Mutating a nanobody against an Ixodes antigen 5 protein

The target was the putative antigen 5 protein from Ixodes: MLDWHNYYRRQRATPPLRYNYNLQAWAQQWAERLALYDVIEHRPPQPDPYNRMGENIYWMTLTKPNFVPSEREVTTLWYNEIHKYNYRNPWYSPQTSHFTQMVWKATTLVGCGYARSHYSGTTYVVCNYWPQGNIHGEFANNVR

The starting nanobody, numbered sequentially along its chain, was: EVQLVESGGGLVQAGGSLRLSCVASGIIFRRMLLAWYRQPPGNERDWVATIGIFSTDYADSVKGRFTVSRDNAKNTLYLQMNSLEPEDTATYYCWDEYRKIWGQGTLVTVSS

Predicted complex (target, then binder):
């Protein structure tokens, strides 16, 4: 996950992220909870400072047994939201929020986890980021 | 194919109430993560409310005045809007995070 994040950040002239094992533990716990309930949902509001952690979620329900999406596939899906991002009017959109978090200049740390639902076979991938991206009014300075 | 259809918009006086509906058609799964957004005239779409199984959350500007709810048997998302203000004037959109689709929108106009 880290290498592909940093590949795409280089394409945006943005400094690399560092991996953080505390963020990974947060992301893993959430991925397991999503898989347990078989739903796609961001973590509920957290007390400060944890409410300032960014979050990306990927999911795929496999049609073939034992197929697992690659780290490249996950990061490329998020990055390809760039084609919907309006650089002329930089703003939050749920259609581009994964891309903008991935390449957010002020974000320095990432950690990711994954889990599979035993019921649907859906794989959930969660990445948490620090400091959070997607802050209103800060897109022009953070998304190149 | 899933479609989202908003309804219930209209003209209302300040201080009044309105209830919006968003009906999801097509193949419907309990896993839908649904949200309300609004687009004031000449502006971008702003988040209003999200409902999931773990939490419900609201934009600060609507807390205490708006209530989001869902009826899974009818595949319908609701937005109850109370104490409406002229600043609430916007086209209101339903968003399905699972499928990455918007509804067509319903216009709400709040007169002073």
């Amino acid at each position: 996950m880290l290498d592909w994040h940093n590949y795409y950040r280089r394409q945006r002239a943005t400094p690399p992220l560092r991996y953080n094992y505390n963020l990974q533990a947060w992301a893993q716990q959430w991925a397991e909870r999503l898989a347990l309930y078989d739903v796609i949902e961001h973590r509920p509001p957290q007390p400060d400072p944890y409410n300032r952690m960014g979050e990306n979620i990927y999911w795929m329900t496999l049609t073939k047994p034992n197929f697992v999406p690659s780290e490249r596939e996950v990061t490329t899906l998020w990055y390809n939201e760039i084609h919907k991002y309006n650089y002329r009017n930089p703003w939050y959109s749920p259609q581009t929020s994964h891309f903008t978090q991935m390449v957010w200049k002020a974000t320095t740390l990432v950690g990711c986890g994954y889990a599979r639902s035993h019921y649907s076979g859906t794989t959930y991938v969660v990445c948490n980021y620090w400091p959070q991206g997607n802050i209103h009014g800060e897109f022009a300075n953070n998304v190149r | 194919e899933v479609q989202l259809v908003e309804s219930g918009g209209g003209l209302v006086q300040a201080g009044g109430s309105l209830r919006l509906s968003c009906v999801a058609s097509g193949i419907i799964f309990r896993r839908m993560l649904l949200a309300w957004y609004r687009q004031p005239p000449g502006n971008e779409r702003d988040w209003v409310a999200t409902i999931g199984i773990f939490s419900t959350d609201y934009a600060d500007s609507v807390k205490g005045r708006f209530t989001v709810s869902r009826d899974n048997a009818k595949n319908t998302l609701y937005l109850q809007m109370n104490s409406l203000e002229p600043e609430d004037t916007a086209t209101y959109y339903c968003w399905d995070e699972y499928r990455k689709i918007w509804g067509q929108g319903t216009l709400v106009t709040v007169s002073s």

Every structure and outcome here was a computed prediction, not a laboratory measurement.

Step 1. We began with Phe54Trp/Ser55Gly in the binder's CDR2. Phe54 had nestled among target Trp30, Arg33, Tyr37, Val39 and Glu41, Ser55 had rested on target Pro44, and both had hydrogen-bonded through their backbones to Glu41. Predicted binding was weaker, and the starting design remained the current lead. The variant could not be placed reliably. Tryptophan may have been too bulky, or glycine may have loosened the loop.

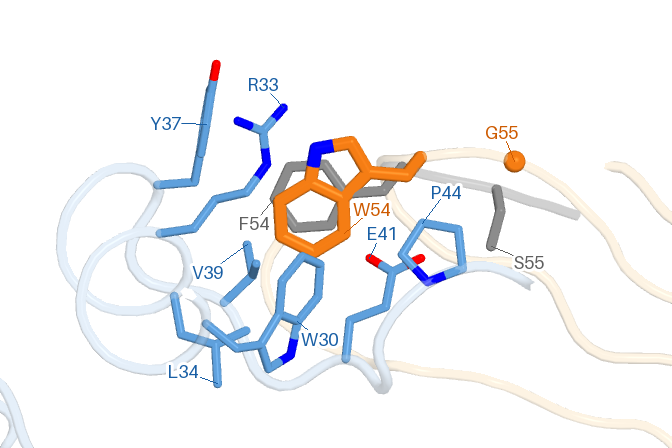
Phe54Trp/Ser55Gly near target Trp30, Tyr37, Glu41 and Pro44, with old side chains gray, new ones orange and target residues blue. Only one of the repeated predictions is pictured each time, with dashes for its possible hydrogen bonds; only those that persist from model to model count as bonds in the text.

Step 2. Leu33Thr/Ile53Phe changed CDR1 and CDR2 together. Leu33 had leaned on target Glu41, while Ile53 had touched target Val39 and made a backbone hydrogen bond to Glu41. Predicted affinity increased, and both mutations were carried forward. Thr33 hydrogen-bonded to the backbone of target Ile40, and Phe53 kept the isoleucine's contacts while also reaching target Tyr37. The hydroxyl, the broader aromatic surface or both could have helped.

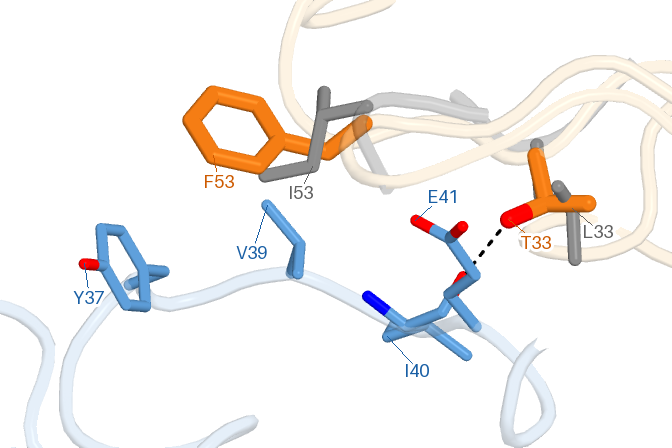
Leu33Thr/Ile53Phe with target Tyr37, Val39, Ile40 and Glu41.

Step 3. Tyr98Leu replaced a CDR3 ring that had lain against target Ile40 and Trp59. Predicted binding was essentially unchanged, so the current lead kept its tyrosine. Leucine touched the same residues, suggesting that this hydrophobic patch did not require an aromatic partner.

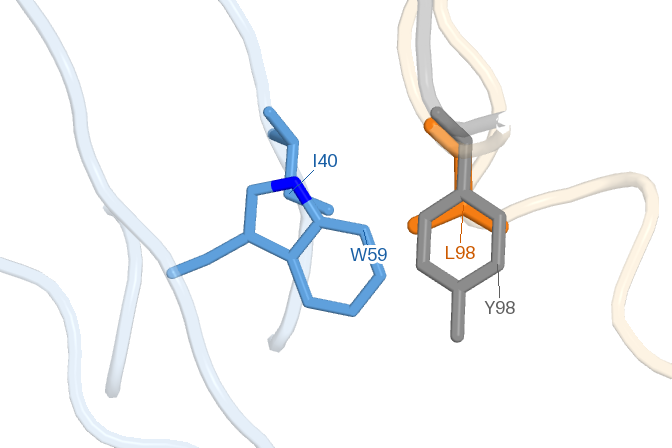
Tyr98Leu beside target Ile40 and Trp59.

Step 4. Next came Phe54Lys/Asp57Glu in CDR2. Phe54 had occupied the site around target Trp30, Arg33 and Tyr37, whereas Asp57 had only grazed target Pro45. The variant was expected to be a much weaker binder and was dropped. No dependable bound structure emerged. Trading a ring for a positive charge beside target Arg33 was a plausible cause, although the glutamate's part could not be separated.

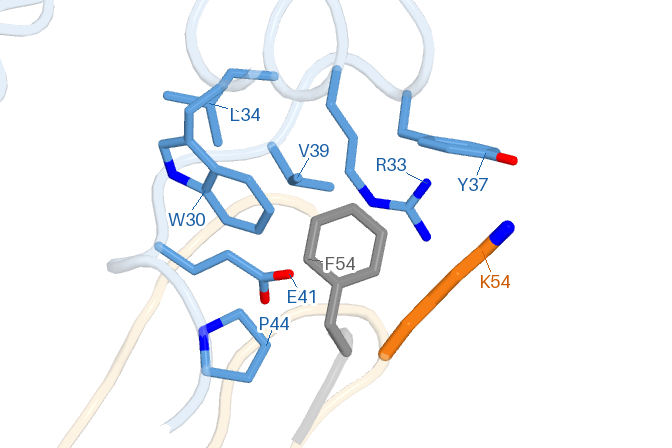
Phe54Lys among target Trp30, Arg33, Tyr37 and Val39.

Step 5. Thr33Ile/Phe53Ile/Arg99Asn involved all three loops. Thr33 had bonded to the backbone of target Ile40, Phe53 had covered target Tyr37 and Val39, and Arg99 had lacked a steady partner. Predicted affinity decreased sharply, and the current lead stood. The new contacts were uncertain, but the mutations removed both a hydroxyl and a ring that had engaged the target, which may explain the loss.

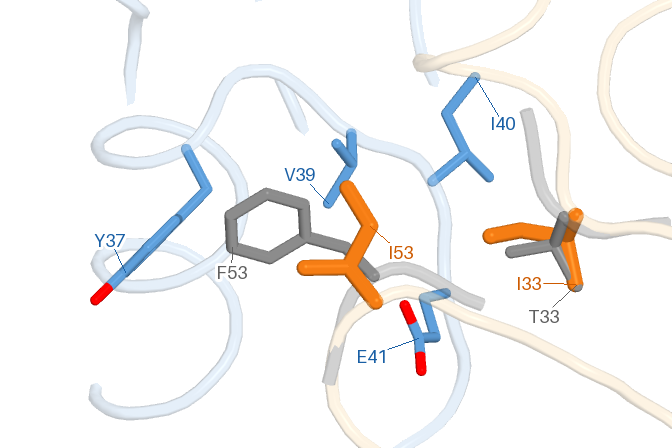
Thr33Ile/Phe53Ile with target Tyr37, Val39, Ile40 and Glu41.

Step 6. Phe54Arg changed only the CDR2 ring that had contacted target Trp30, Arg33, Tyr37, Val39 and Glu41. The predicted effect was strongly negative, and phenylalanine stayed. This mutation alone left the nanobody without a convincing placement. A flexible, charged side chain probably suited these largely nonpolar contacts poorly, and target Arg33 may also have repelled it.

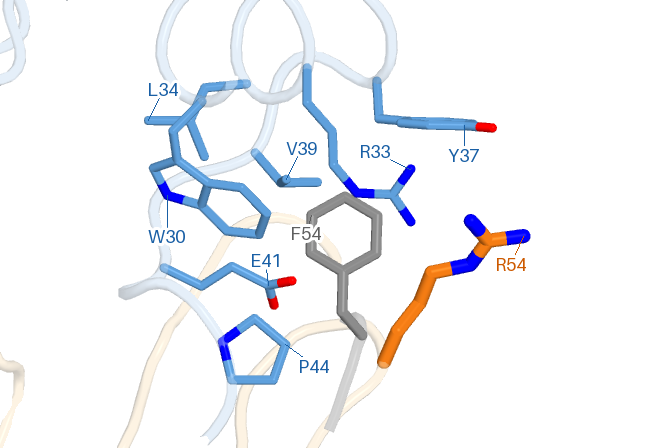
Phe54Arg among target Trp30, Arg33, Tyr37 and Glu41.

Step 7. Ser55Val/Trp95Arg altered separate parts of the interface. Ser55 in CDR2 had met target Glu41 and Pro44, and Trp95 in CDR3 had rested against target Pro94 and Gln95. Predicted binding was greatly reduced, and neither mutation was kept. With no trustworthy complex to inspect, we could only infer that valine crowded the loop or that arginine sacrificed the favorable fit of a ring against proline.

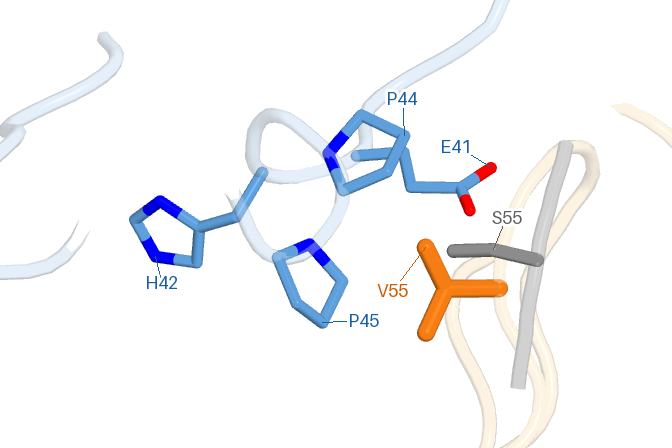
Ser55Val near target Glu41, His42, Pro44 and Pro45.

Step 8. Ile28Asp/Asp57Asn/Lys100Asp changed one position in each loop. Ile28 had made no lasting contact, Asp57 had brushed target Pro45, and Lys100 had just reached target Pro94 and His98. Predicted binding was far weaker, so the set was discarded. The variant had no reliable bound position, and those sparse contacts did not explain why. The shift toward negative charge was one possibility.

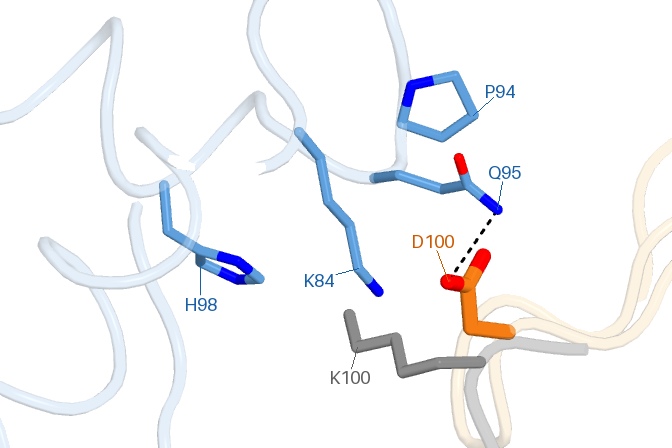
Lys100Asp with target Lys84, Pro94, Gln95 and His98.

Step 9. Gly52Glu/Phe54Met/Ser55Pro rewrote much of CDR2. Gly52 had skimmed target Glu41, Phe54 had sat against target Trp30 and its neighbors, and the Ser55 backbone had bonded to Glu41. Predicted affinity decreased steeply, leaving the current lead in place. The binding geometry was unresolved. Glutamate could have repelled Glu41, methionine offered no flat ring, and proline, which lacks a backbone NH, could have disrupted the loop's hydrogen bonding.

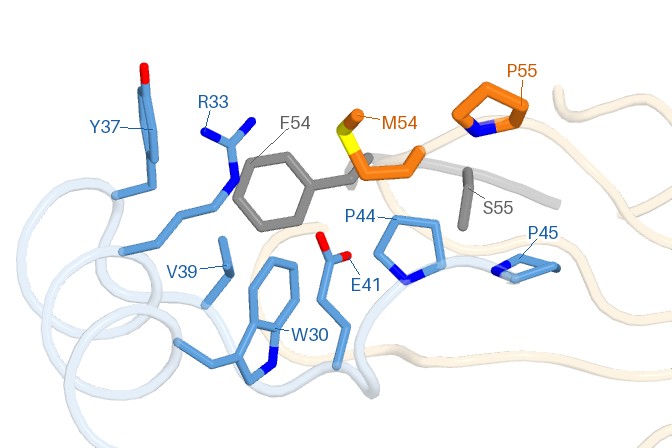
Phe54Met/Ser55Pro near target Trp30, Tyr37, Glu41 and Pro44.

Step 10. Asp57Asn was then tried alone, where the aspartate had made glancing contact with target Pro45. Predicted binding was improved, and this variant became the current lead. Asn57 settled against Pro45, and binder Trp102 gained packing against target Gln95. A neutral amide was probably easier than a carboxylate to hold beside a nonpolar ring. This mutation by itself was therefore unlikely to explain step 8.

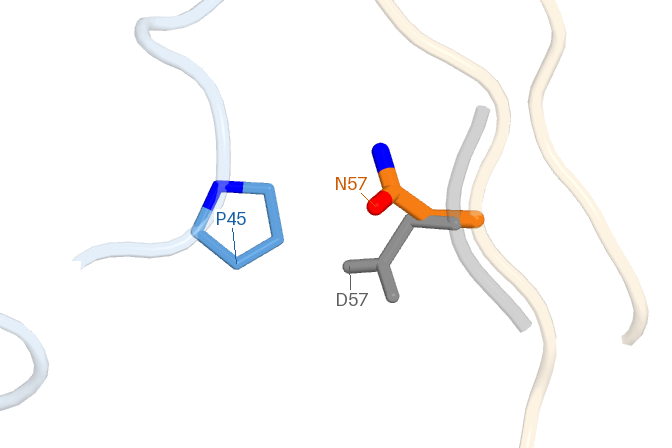
Asp57Asn beside target Pro45.

Step 11. Arg99Ser shortened a CDR3 side chain that had no consistent contact with the target. Predicted affinity stayed about level, and the mutation was not adopted. Serine found no steady partner either, as one might expect of a position contributing little to the interface.

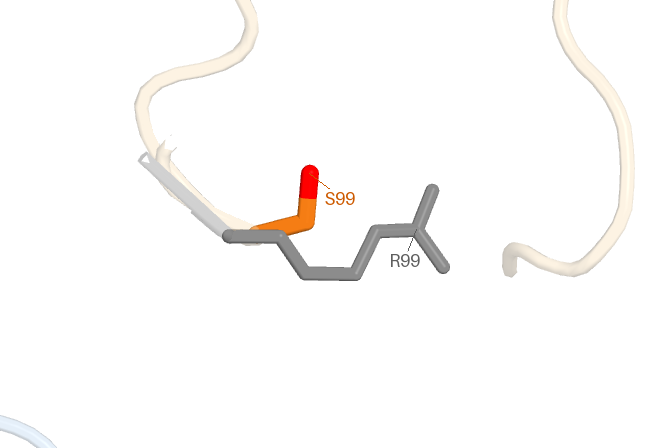
Arg99Ser, with no target residue close enough to be drawn.

Step 12. Gly52Arg/Phe54Glu/Asn57Trp returned us to CDR2. Gly52 had lightly touched target Glu41, Phe54 had filled the site by target Trp30 and Val39, and Asn57 had lain against target Pro45. A much weaker binder was predicted, and the current lead was retained. No new contacts could be assigned with confidence. Losing the ring was again a likely factor, though the bulky arginine and tryptophan might also have crowded the interface.

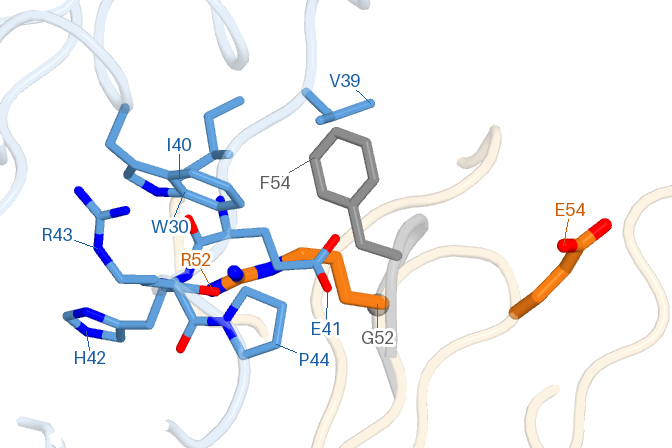
Gly52Arg/Phe54Glu laid onto the earlier design's pose, with target Trp30, Val39, Glu41 and Arg43.

Step 13. Thr33Met/Ser55Leu/Lys100Met made three polar positions hydrophobic. Thr33 had bonded to the backbone of target Ile40. Ser55, against target Pro44, had by now engaged target Glu41 through both side chain and backbone, while Lys100 had skirted target Pro94, Gln95 and His98. The predicted effect was large and negative, and nothing was carried forward. The modelled complex was too uncertain to read, but replacing small hydrogen-bonding side chains with larger greasy ones plausibly cost both bonds and fit.

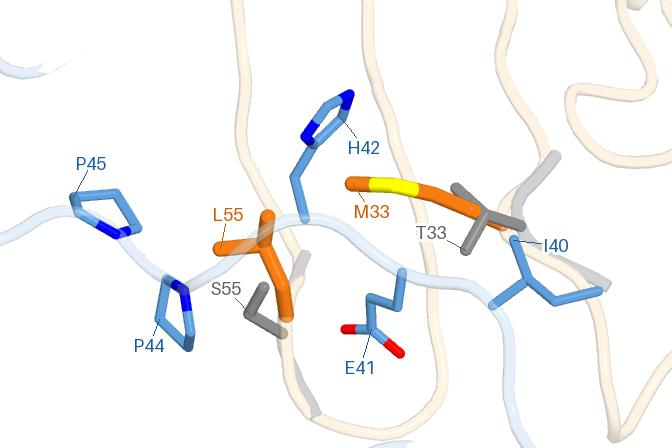
Thr33Met/Ser55Leu near target Ile40, Glu41 and Pro44.

Step 14. Tyr98Arg revisited the CDR3 tyrosine lying on target Ile40 and Trp59. Predicted binding was stronger, and arginine entered the current lead. It preserved that packing and added hydrogen bonds to target Tyr124 and the backbone of target Asp38. Meanwhile, binder Arg30 lost its bond to the backbone of target Tyr37, and binder Arg31 lost those to target Thr122 and the Asp38 backbone. Arg98 apparently outweighed these losses by packing as tyrosine and leucine had while reaching polar partners with its tip.

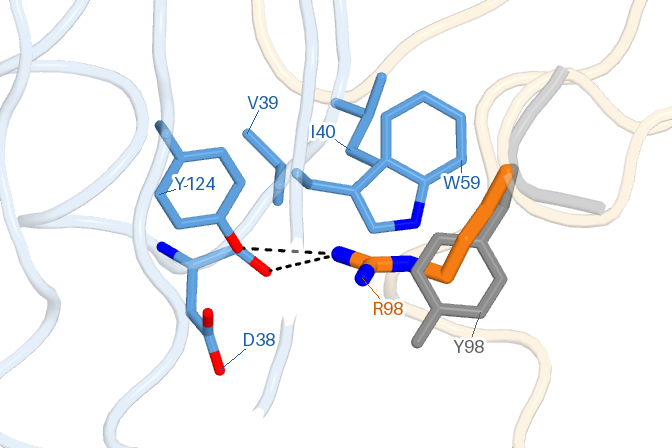
Tyr98Arg with target Asp38, Ile40, Trp59 and Tyr124.

Step 15. Ile28Asp/Arg31Lys/Arg99Ser combined two CDR1 mutations with one in CDR3. Of the old residues, only Arg31 had held a steady contact, against target Val39. Predicted affinity increased, and all three were kept. Lys31 stayed on Val39 and hydrogen-bonded to the backbone of target Tyr37, while Asp28 and Ser99 had no regular partners. The new bond offered a possible explanation, but the lysine was never tested alone.

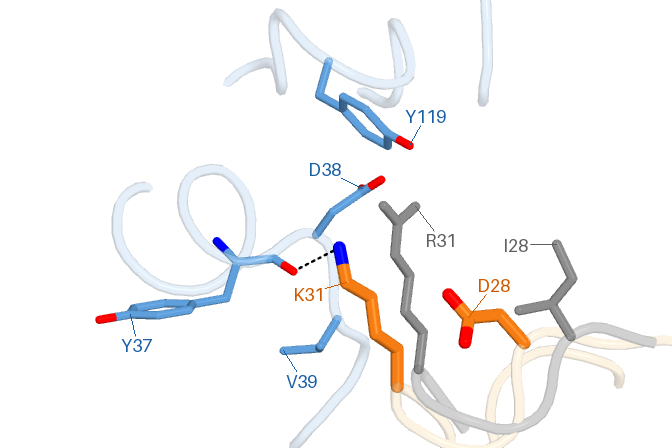
Ile28Asp/Arg31Lys with target Tyr37, Asp38, Val39 and Tyr119.

That variant, Ile28Asp/Arg31Lys/Leu33Thr/Ile53Phe/Asp57Asn/Tyr98Arg/Arg99Ser relative to the start, was the best overall. Its interface was confidently modelled, and it was expected to be a far stronger binder than the starting nanobody. Its sequence was: EVQLVESGGGLVQAGGSLRLSCVASGIDFRKMTLAWYRQPPGNERDWVATIGFFSTNYADSVKGRFTVSRDNAKNTLYLQMNSLEPEDTATYYCWDERSKIWGQGTLVTVSS

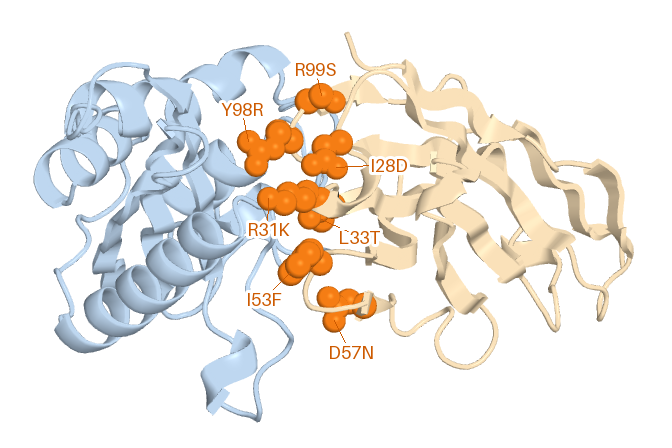
The whole final complex, with the target pale blue, the binder pale orange and side chains differing from the start as orange spheres.

So what did this target want from a binder? The predictions favored aromatic packing and backbone hydrogen bonds along the target stretch from Tyr37 to Glu41. On the binder, that meant phenylalanine at 54 and, with evidence only from combined mutations, phenylalanine at 53, threonine at 33 and lysine at 31. They also favored a small hydroxyl at 55 facing target Glu41, a neutral amide at 57 against target Pro45, and arginine at 98, long enough to cross target Ile40 and Trp59 and still donate hydrogen bonds.

A second patch rested largely on the framework. Binder Tyr37, Trp95 and Trp102 covered target Tyr92, Pro94 and Gln95, while binder Glu44, Arg45 and Asp46 supplied hydrogen bonds around target Asn89 and Trp91. Of these, only Trp95 was mutated, so this patch's preferences remained mostly untested.

The predictions argued most clearly against replacing binder Phe54, particularly with a charged residue. Other changes to avoid, each seen only in combination, were hydrophobic replacements for Thr33, large charged residues at 52, loss of Ser55 or Trp95, and aspartate at 100. That last mutation was the leading suspect in step 8, since both its companions later appeared in designs with improved predicted binding, and the retained Lys100 ended up against target Trp59.